Q: How can a nanobody grip a site where exposed methionines and other greasy helix side chains lie among charged groups that prefer water? The target is a DUF86 domain-containing protein from Neisseriaceae.

Target sequence: MKIDRRQDYLSHIRKAAQNAIDFNQGLLLSDFLADERTQQATVMSLLIVGEAAAKLVNDYPEFTEANAHIPWHSMRGMRNRIAHGYFDIDWTVVWQTVQTALPDLLDKLVDVRGLK

Starting nanobody: QVQLVESGGGVVQPGRSLRLSCAASGSVAFIYEMGWYRQAPGKQRELVASIISSDGETNYADSVKGRFTISRDNSKNTMYLQMNSLKPEDTAVYYCYAISYFLAVKRSGDGDDYWGQGTQVTVSS

In silico complex, binder last:
Amino acid sequence: MKIDRRQDYLSHIRKAAQNAIDFNQGLLLSDFLADERTQQATVMSLLIVGEAAAKLVNDYPEFTEANAHIPWHSMRGMRNRIAHGYFDIDWTVVWQTVQTALPDLLDKLVDVRGLK
Amino acid sequence: QVQLVESGGGVVQPGRSLRLSCAASGSVAFIYEMGWYRQAPGKQRELVASIISSDGETNYADSVKGRFTISRDNSKNTMYLQMNSLKPEDTAVYYCYAISYFLAVKRSGDGDDYWGQGTQVTVSS
Repeated sequence: MKIDRRQDYLSHIRKAAQNAIDFNQGLLLSDFLADERTQQATVMSLLIVGEAAAKLVNDYPEFTEANAHIPWHSMRGMRNRIAHGYFDIDWTVVWQTVQTALPDLLDKLVDVRGLK
Repeated sequence: QVQLVESGGGVVQPGRSLRLSCAASGSVAFIYEMGWYRQAPGKQRELVASIISSDGETNYADSVKGRFTISRDNSKNTMYLQMNSLKPEDTAVYYCYAISYFLAVKRSGDGDDYWGQGTQVTVSS
């Protein structure tokens, strides 16, 4: 019996994205830039988002192609860039990702097709 | 994925105007920044203008300030560059670009940016 992991990987993305949002709730950019603990927790969440997206791209390419409104390849690229360039992280961009892109990603993940 | 298609280039006389367009398609909701670079023959590519998606903040090269205006129509996912008072030194291939919210690292100019194919602008007598 084949095990379909799409729901699992999607739940990993949702949980990690929500965590990153929650970790930064109520912070100003200046708070985030001065808070190394929150920065590291946020980056770990983004790594999970990117890794789960990579699994979906690699293991379920027809699913990701059918849902091209989600930037799966950009999310995978994010994981690779963070993993290999951690000393070059742009914390202002990361903060903007959490404040703007992650809520929109969560909203768009409700509308994915092809899970059956 | 984002695809960018430029239009509006051409040949014009000095002092005239052109309006460039860049239509974006695909996962456009996740664009952090859009803008224009240009490259004249034998020269390095230079930033002309940029616009941030979240608040509309713009930035211009000094050489174009007061003459060029960047704007974005979010309902059409299209960015514009209004180029007034054109000079011969504005002659170049103009490239539309976009940067994703998922970049995460400092931009190096050869990363995961999206680029159009370019449109030629020629200003000559």

A: It has to cover the nonpolar surface while giving nearby polar groups partners or leaving them wet. All structures and binding effects here are computed, not measured. Numbering runs sequentially along each chain, without an antibody scheme. Substitutions are always in the binder, and each round is compared with the incumbent, the best design so far.

Q: What does Ser27Arg do in CDR1?

A: Predicted affinity falls sharply. Ser27 rests against target Pro71, whereas the arginine variant has no reliable docking position. A long, charged side chain may be hard to fit beside this target loop. The starting design remains the incumbent.

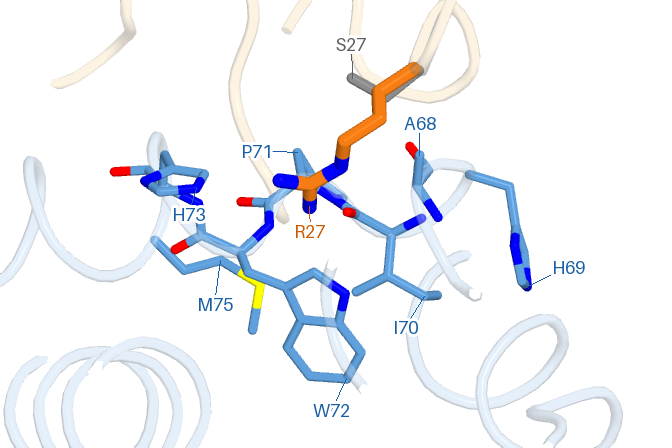
Ser27Arg is overlaid on the earlier pose near target His69, Pro71 and His73, with the old side chain gray, the new one orange and target residues blue. These views use one predicted model apiece and draw its polar contacts as dashes; the text goes by what most predictions agree on, which may be fewer bonds.

Q: And Phe102Val + Lys106Phe, in CDR3?

A: The pair is far less likely to bind, by the model, and is dropped. Phe102 covers target Pro71, Ser74, Met75, Met78, Thr97 and Ala101, while Lys106 makes a backbone hydrogen bond with target Asp88. The variant cannot be placed with confidence. Valine may leave that largely nonpolar patch underfilled, but either change could be responsible.

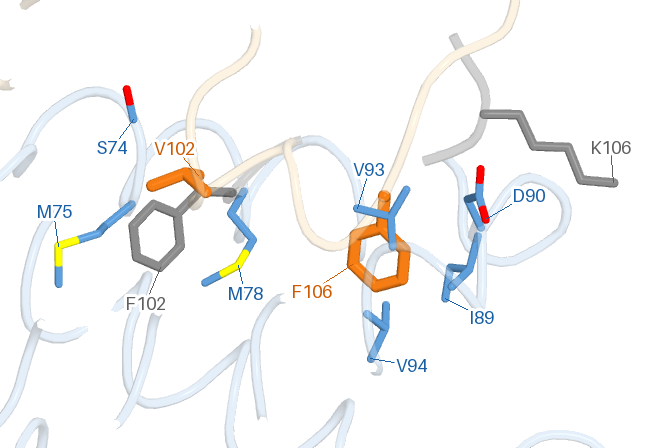
Phe102Val + Lys106Phe is overlaid on the earlier pose near target Met75, Met78, Ile89 and Asp90.

Q: How does Ala104Tyr fare?

A: It is predicted to destabilize the complex severely, so alanine stays. This CDR3 residue touches target Ile82 and pairs its backbone with that of Asp90. Tyrosine yields no dependable pose, perhaps because its ring cannot fit where the main chains run so close.

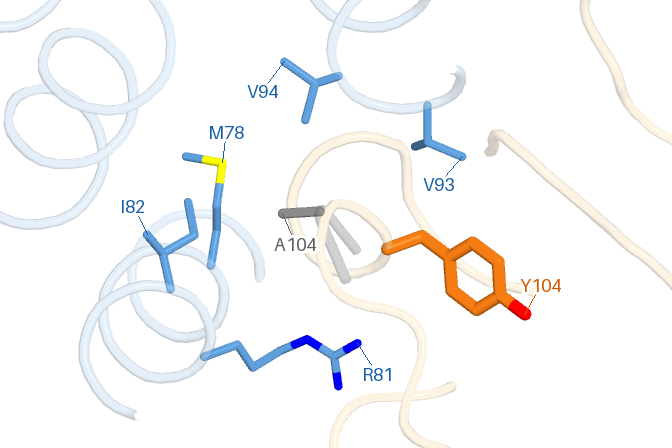
Ala104Tyr is shown with target Met78, Arg81, Ile82 and Val93.

Q: What about its neighbor, with Leu103Trp?

A: A large loss of binding is predicted. Leu103 lies along target Arg81 and hydrogen-bonds to it through the backbone. With tryptophan the binding arrangement becomes uncertain, and the rigid indole may displace this stretch of CDR3. Leucine is retained.

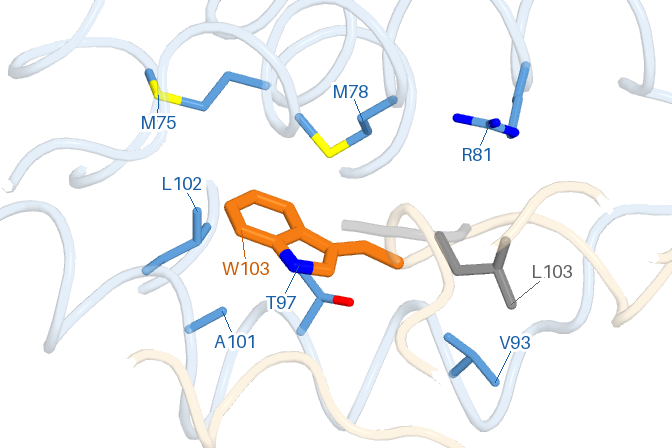
Leu103Trp is shown with target Met75, Met78, Arg81 and Thr97.

Q: What follows from reversing a CDR3 charge with Asp112Lys?

A: It is predicted to weaken binding, and the incumbent stands. Asp112 forms a salt bridge with target Arg81, while lysine finds no lasting partner. Replacing attraction with like charge plausibly explains the loss.

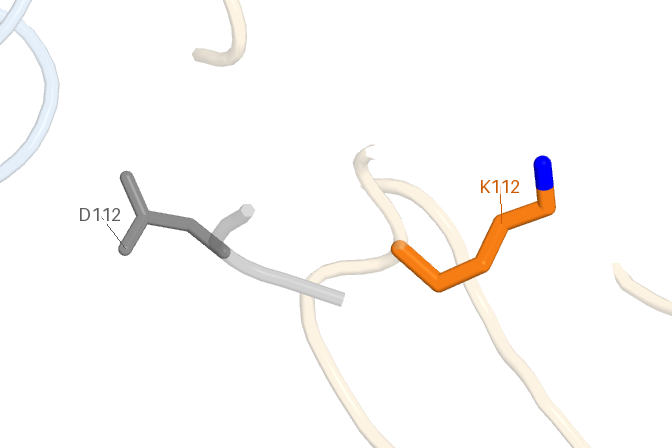
Asp112Lys is shown with the old binder overlaid on the new pose and no target residue close enough to draw.

Q: And Val105Asn, in the same loop?

A: Predicted affinity drops steeply, so valine stays. Val105 sits against target Arg81 and Asp88, and the asparagine variant has no convincing pose. Despite those charged neighbors, the position may need a nonpolar side chain, since an amide is costly to bury without well-placed partners.

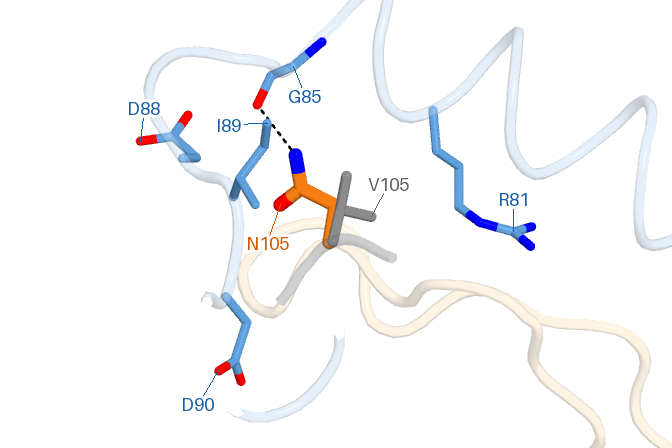
Val105Asn is shown with target Arg81, Gly85, Asp88 and Asp90.

Q: What comes of Phe30Tyr + Tyr114Thr?

A: Predicted binding is about the same, and neither is adopted. In CDR1, Tyr30 keeps phenylalanine's contacts with target Pro71, Ala101, Asp104, Leu105 and Lys108, adding hydrogen bonds to Asp104 and the Leu105 backbone. In CDR3, Thr114 loses tyrosine's hydrogen bond to target Ser74. The effects may cancel, or both may be small.

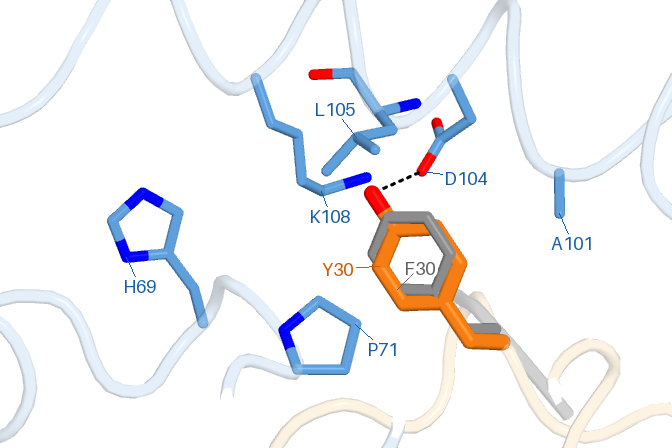
Phe30Tyr is shown with target Pro71, Asp104, Leu105 and Lys108.

Q: What does Lys106Thr do?

A: It is predicted to strengthen binding greatly and gives the new incumbent. Lysine has a backbone bond to target Asp88 and touches Asp90; threonine instead nestles against Arg81 and Ile89. Binder Leu103 gains contact with target Ser74 and Gly77, and binder Tyr32 with Val93. Meanwhile, binder Tyr101 and Phe102 lose backbone hydrogen bonds, and Ala104 leaves target Ile82. CDR3 appears to reseat itself, perhaps helped by a short, branched side chain that puts no positive charge beside Arg81.

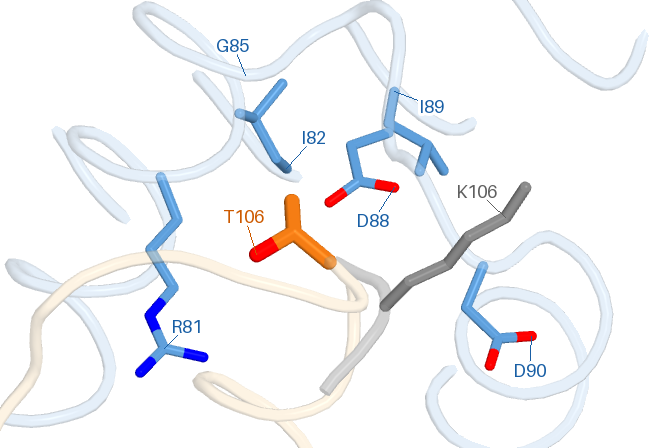
Lys106Thr is shown with target Arg81, Asp88, Ile89 and Asp90.

Q: How about Ala29Ser + Ser100Thr?

A: Predicted affinity rises, and both join Thr106 in the incumbent. Ala29 in CDR1 only grazes target Asp104 and Lys108, whereas serine hydrogen-bonds to both. In CDR3, Thr100 turns a glancing contact with target Ser74 into a close fit with a hydrogen bond. Binder Ser27 also gains bonds to the target backbone at Ala68 and His69, and binder Arg107 forms a salt bridge with Asp88. Well-placed hydroxyls may explain the gain, though neither substitution can be credited alone.

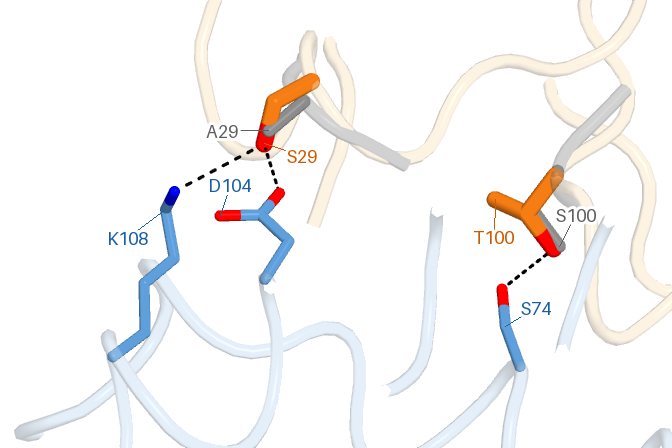
Ala29Ser + Ser100Thr is shown with target Ser74, Asp104 and Lys108.

Q: What happens with Glu33Ser + Ser53Ile?

A: Predicted affinity hardly moves, and the incumbent is kept. These positions, in CDR1 and CDR2 respectively, make no persistent contact with the target before or after, which probably explains the indifference.

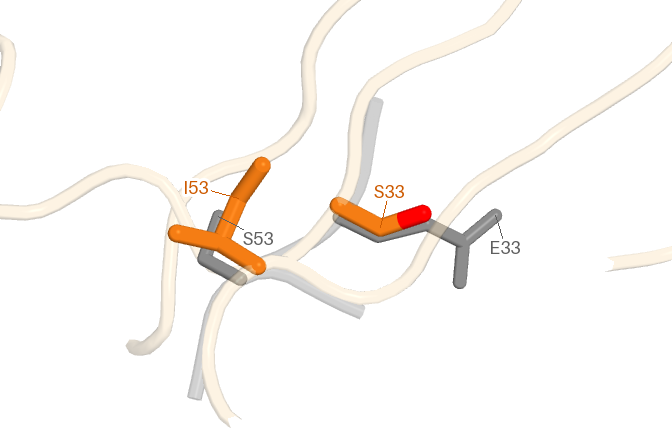
Glu33Ser + Ser53Ile is shown with no target residue near enough to draw.

Q: And Ser29Leu + Ser108Asn?

A: Together they are predicted to impair binding severely and are set aside. Binder Ser29 hydrogen-bonds to target Asp104 and Lys108, and Ser108 in CDR3 bonds to target Asp88 through both backbone and side chain. No trustworthy pose emerges for the variant. Leucine cannot make serine's side-chain bonds and asparagine may misfit beside Asp88, but their effects are not separated.

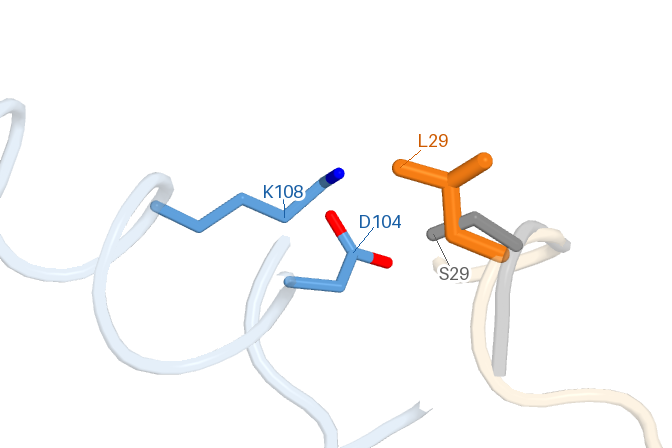
Ser29Leu is overlaid on the earlier pose beside target Asp104 and Lys108.

Q: What is the effect of Glu57Ser in CDR2?

A: The variant is about as likely to bind, by the model, so glutamate stays. Neither side chain engages the target consistently. Binder Gln1 picks up a contact with target Ala68, to no evident benefit.

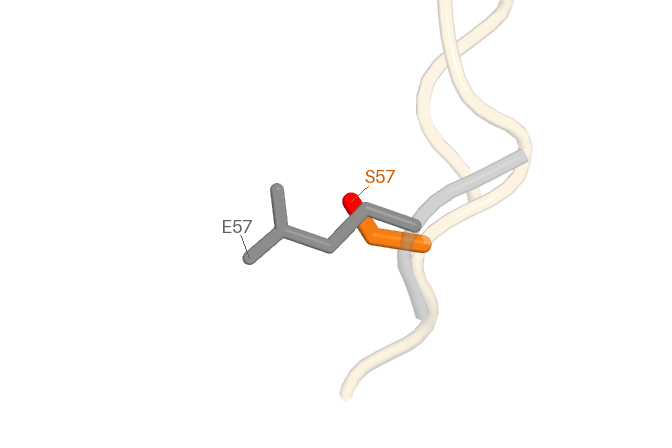
Glu57Ser is shown with no target residue within drawing distance.

Q: How does Tyr101Lys + Gly111Ser turn out?

A: This CDR3 pair is predicted to destabilize the complex greatly and is not kept. Tyr101 spreads over target Gln96, Thr97, Thr100 and Ala101, while Gly111 just brushes Arg81. The variant's placement is unresolved. Lysine may be a poor replacement for a flat ring on this uncharged patch, and losing glycine could also strain the loop.

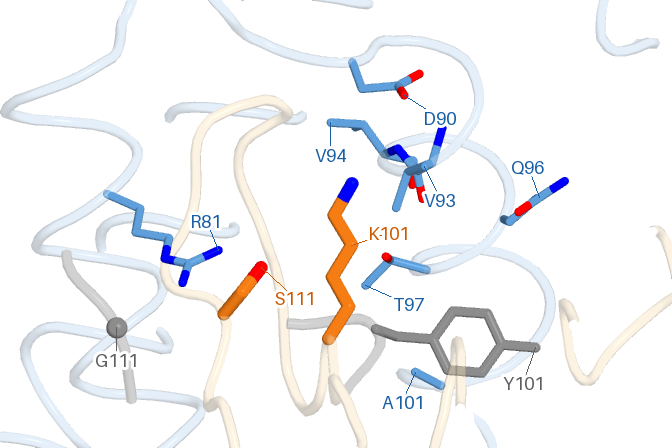
Tyr101Lys + Gly111Ser is overlaid on the earlier pose near target Arg81, Gln96, Thr97 and Ala101.

Q: What about Phe102Leu + Thr106Leu?

A: Predicted affinity falls a long way, and the incumbent holds. Leu102 still reaches target Pro71, Ser74, Met75 and Met78, but not Thr97 or Ala101. Leu106 keeps target Arg81 and Asp88 while trading Ile89 for Gly85. Binder Val105 loses target Met78, and binder Arg107 loses its Asp88 salt bridge and its bond to the Ile89 backbone. Although Tyr101 regains a backbone bond to Thr97, the loop seems less well seated.

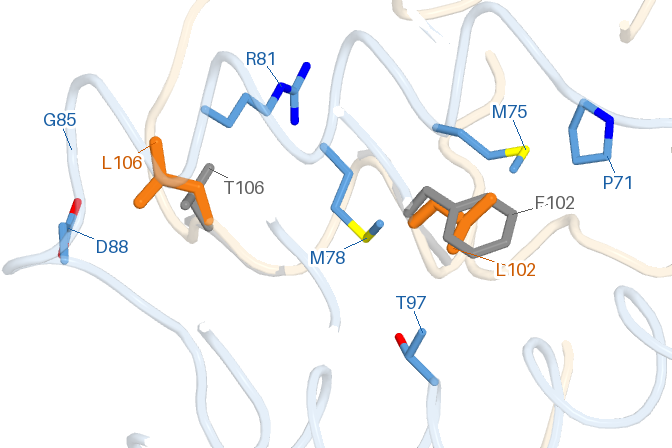
Phe102Leu + Thr106Leu is shown with target Met75, Met78, Arg81, Asp88 and Thr97.

Q: And Phe102Val + Leu103Ile?

A: Binding is predicted to weaken drastically, so both are discarded. In the incumbent, Phe102 covers the methionine patch and Leu103 lies against target Ser74, Gly77 and Arg81. The variant lacks a credible pose. Both rounds containing Val102 end this way, which suggests the ring matters, though valine never appears alone.

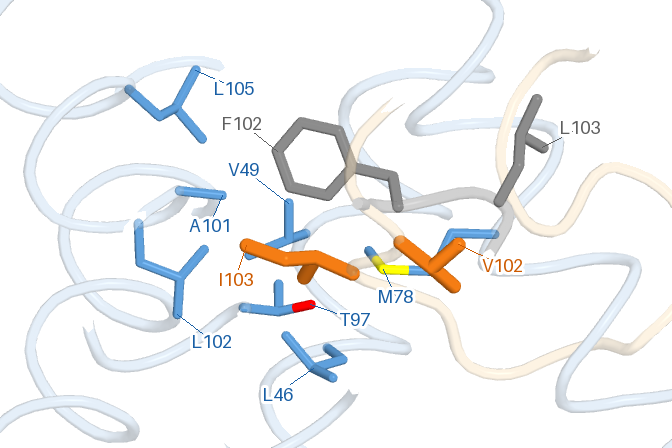
Phe102Val + Leu103Ile is overlaid on the earlier pose near target Met78, Thr97, Ala101 and Leu102.

Q: What does Phe102Leu + Tyr114Phe give?

A: It is less likely to bind, by the model, and is not carried forward. Leu102 again misses target Thr97 and Ala101. Phe114 lacks the hydroxyl that bonds to target Ser74, and binder Gln1 loses its backbone bond with Ala68. The loss is milder than with Phe102Leu + Thr106Leu, hinting that Leu106 adds its own penalty there.

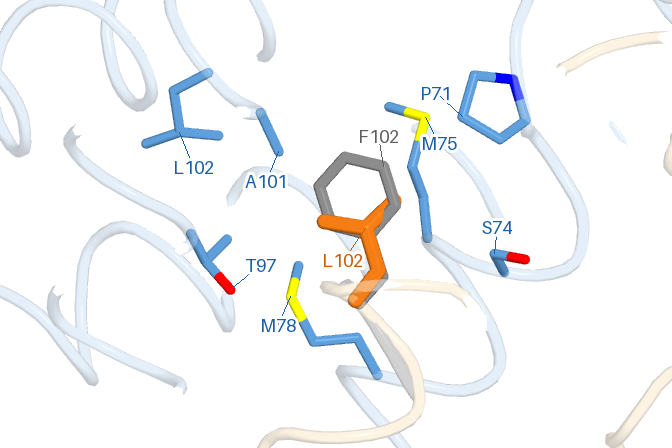
Phe102Leu is shown with target Pro71, Met75, Met78, Thr97 and Ala101.

Q: How does Ser29Trp fare?

A: Predicted binding is essentially unchanged, and serine stays. Tryptophan gives up the hydrogen bonds to target Asp104 and Lys108, but lies across them, Pro71 and Leu105, and bonds to the His69 backbone. Binder Ser27 shifts its contacts and Gln1 leaves target His73. Added surface seems to offset the lost bonds, so bulk at position 29 is unlikely by itself to explain the Ser29Leu + Ser108Asn result.

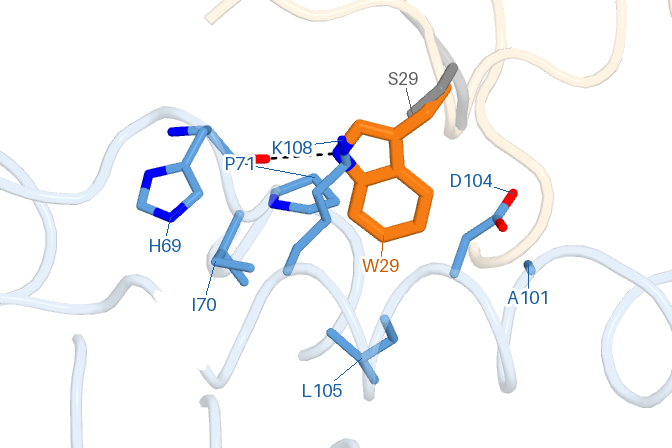
Ser29Trp is shown with target His69, Pro71, Asp104, Leu105 and Lys108.

Q: Which design is best overall?

A: The one carrying Ala29Ser + Ser100Thr + Lys106Thr. It is far more likely to bind than the start, by the model, and its interface is confidently predicted.

Final nanobody: QVQLVESGGGVVQPGRSLRLSCAASGSVSFIYEMGWYRQAPGKQRELVASIISSDGETNYADSVKGRFTISRDNSKNTMYLQMNSLKPEDTAVYYCYAITYFLAVTRSGDGDDYWGQGTQVTVSS

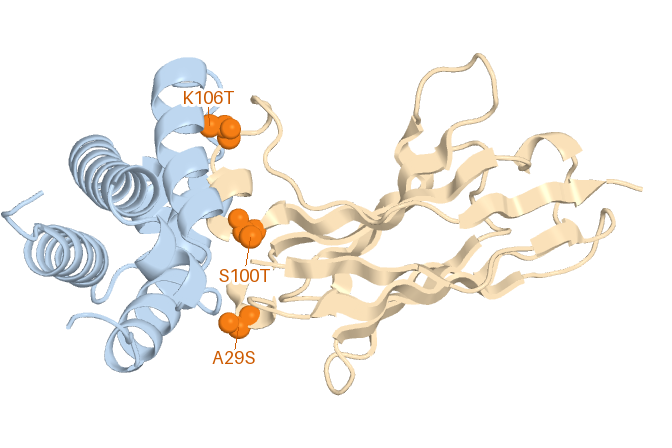
The whole final complex shows the target in pale blue, the binder in pale orange and side chains that differ from the start as orange spheres.

Q: What does this target want from a binder?

A: The predictions favor a nonpolar CDR3 core: Tyr101 over the target helix around Thr97, Phe102 over Met75 and Met78, Leu103 beside Arg81, and Val105, which now meets Met78, Ile82 and Val94. In CDR1, an aromatic ring at binder position 30 covers target Pro71 and Leu105.

Around that core they favor small hydroxyl-bearing residues, most clearly Thr106, along with Ser29 and Thr100 as a pair. Binder Arg107 and Ser108 engage target Asp88. An acidic partner appears to suit target Arg81, with binder Asp112 filling that role at the start and Asp113 in the final design.

They disfavor arginine at binder position 27, large aromatics at 103 and 104, asparagine at 105 and lysine at 112, all tried on the starting design. Every variant that shrinks Phe102 also fares worse, though always with a second substitution. Changes at 33, 53 and 57, away from the interface, bring no predicted gain.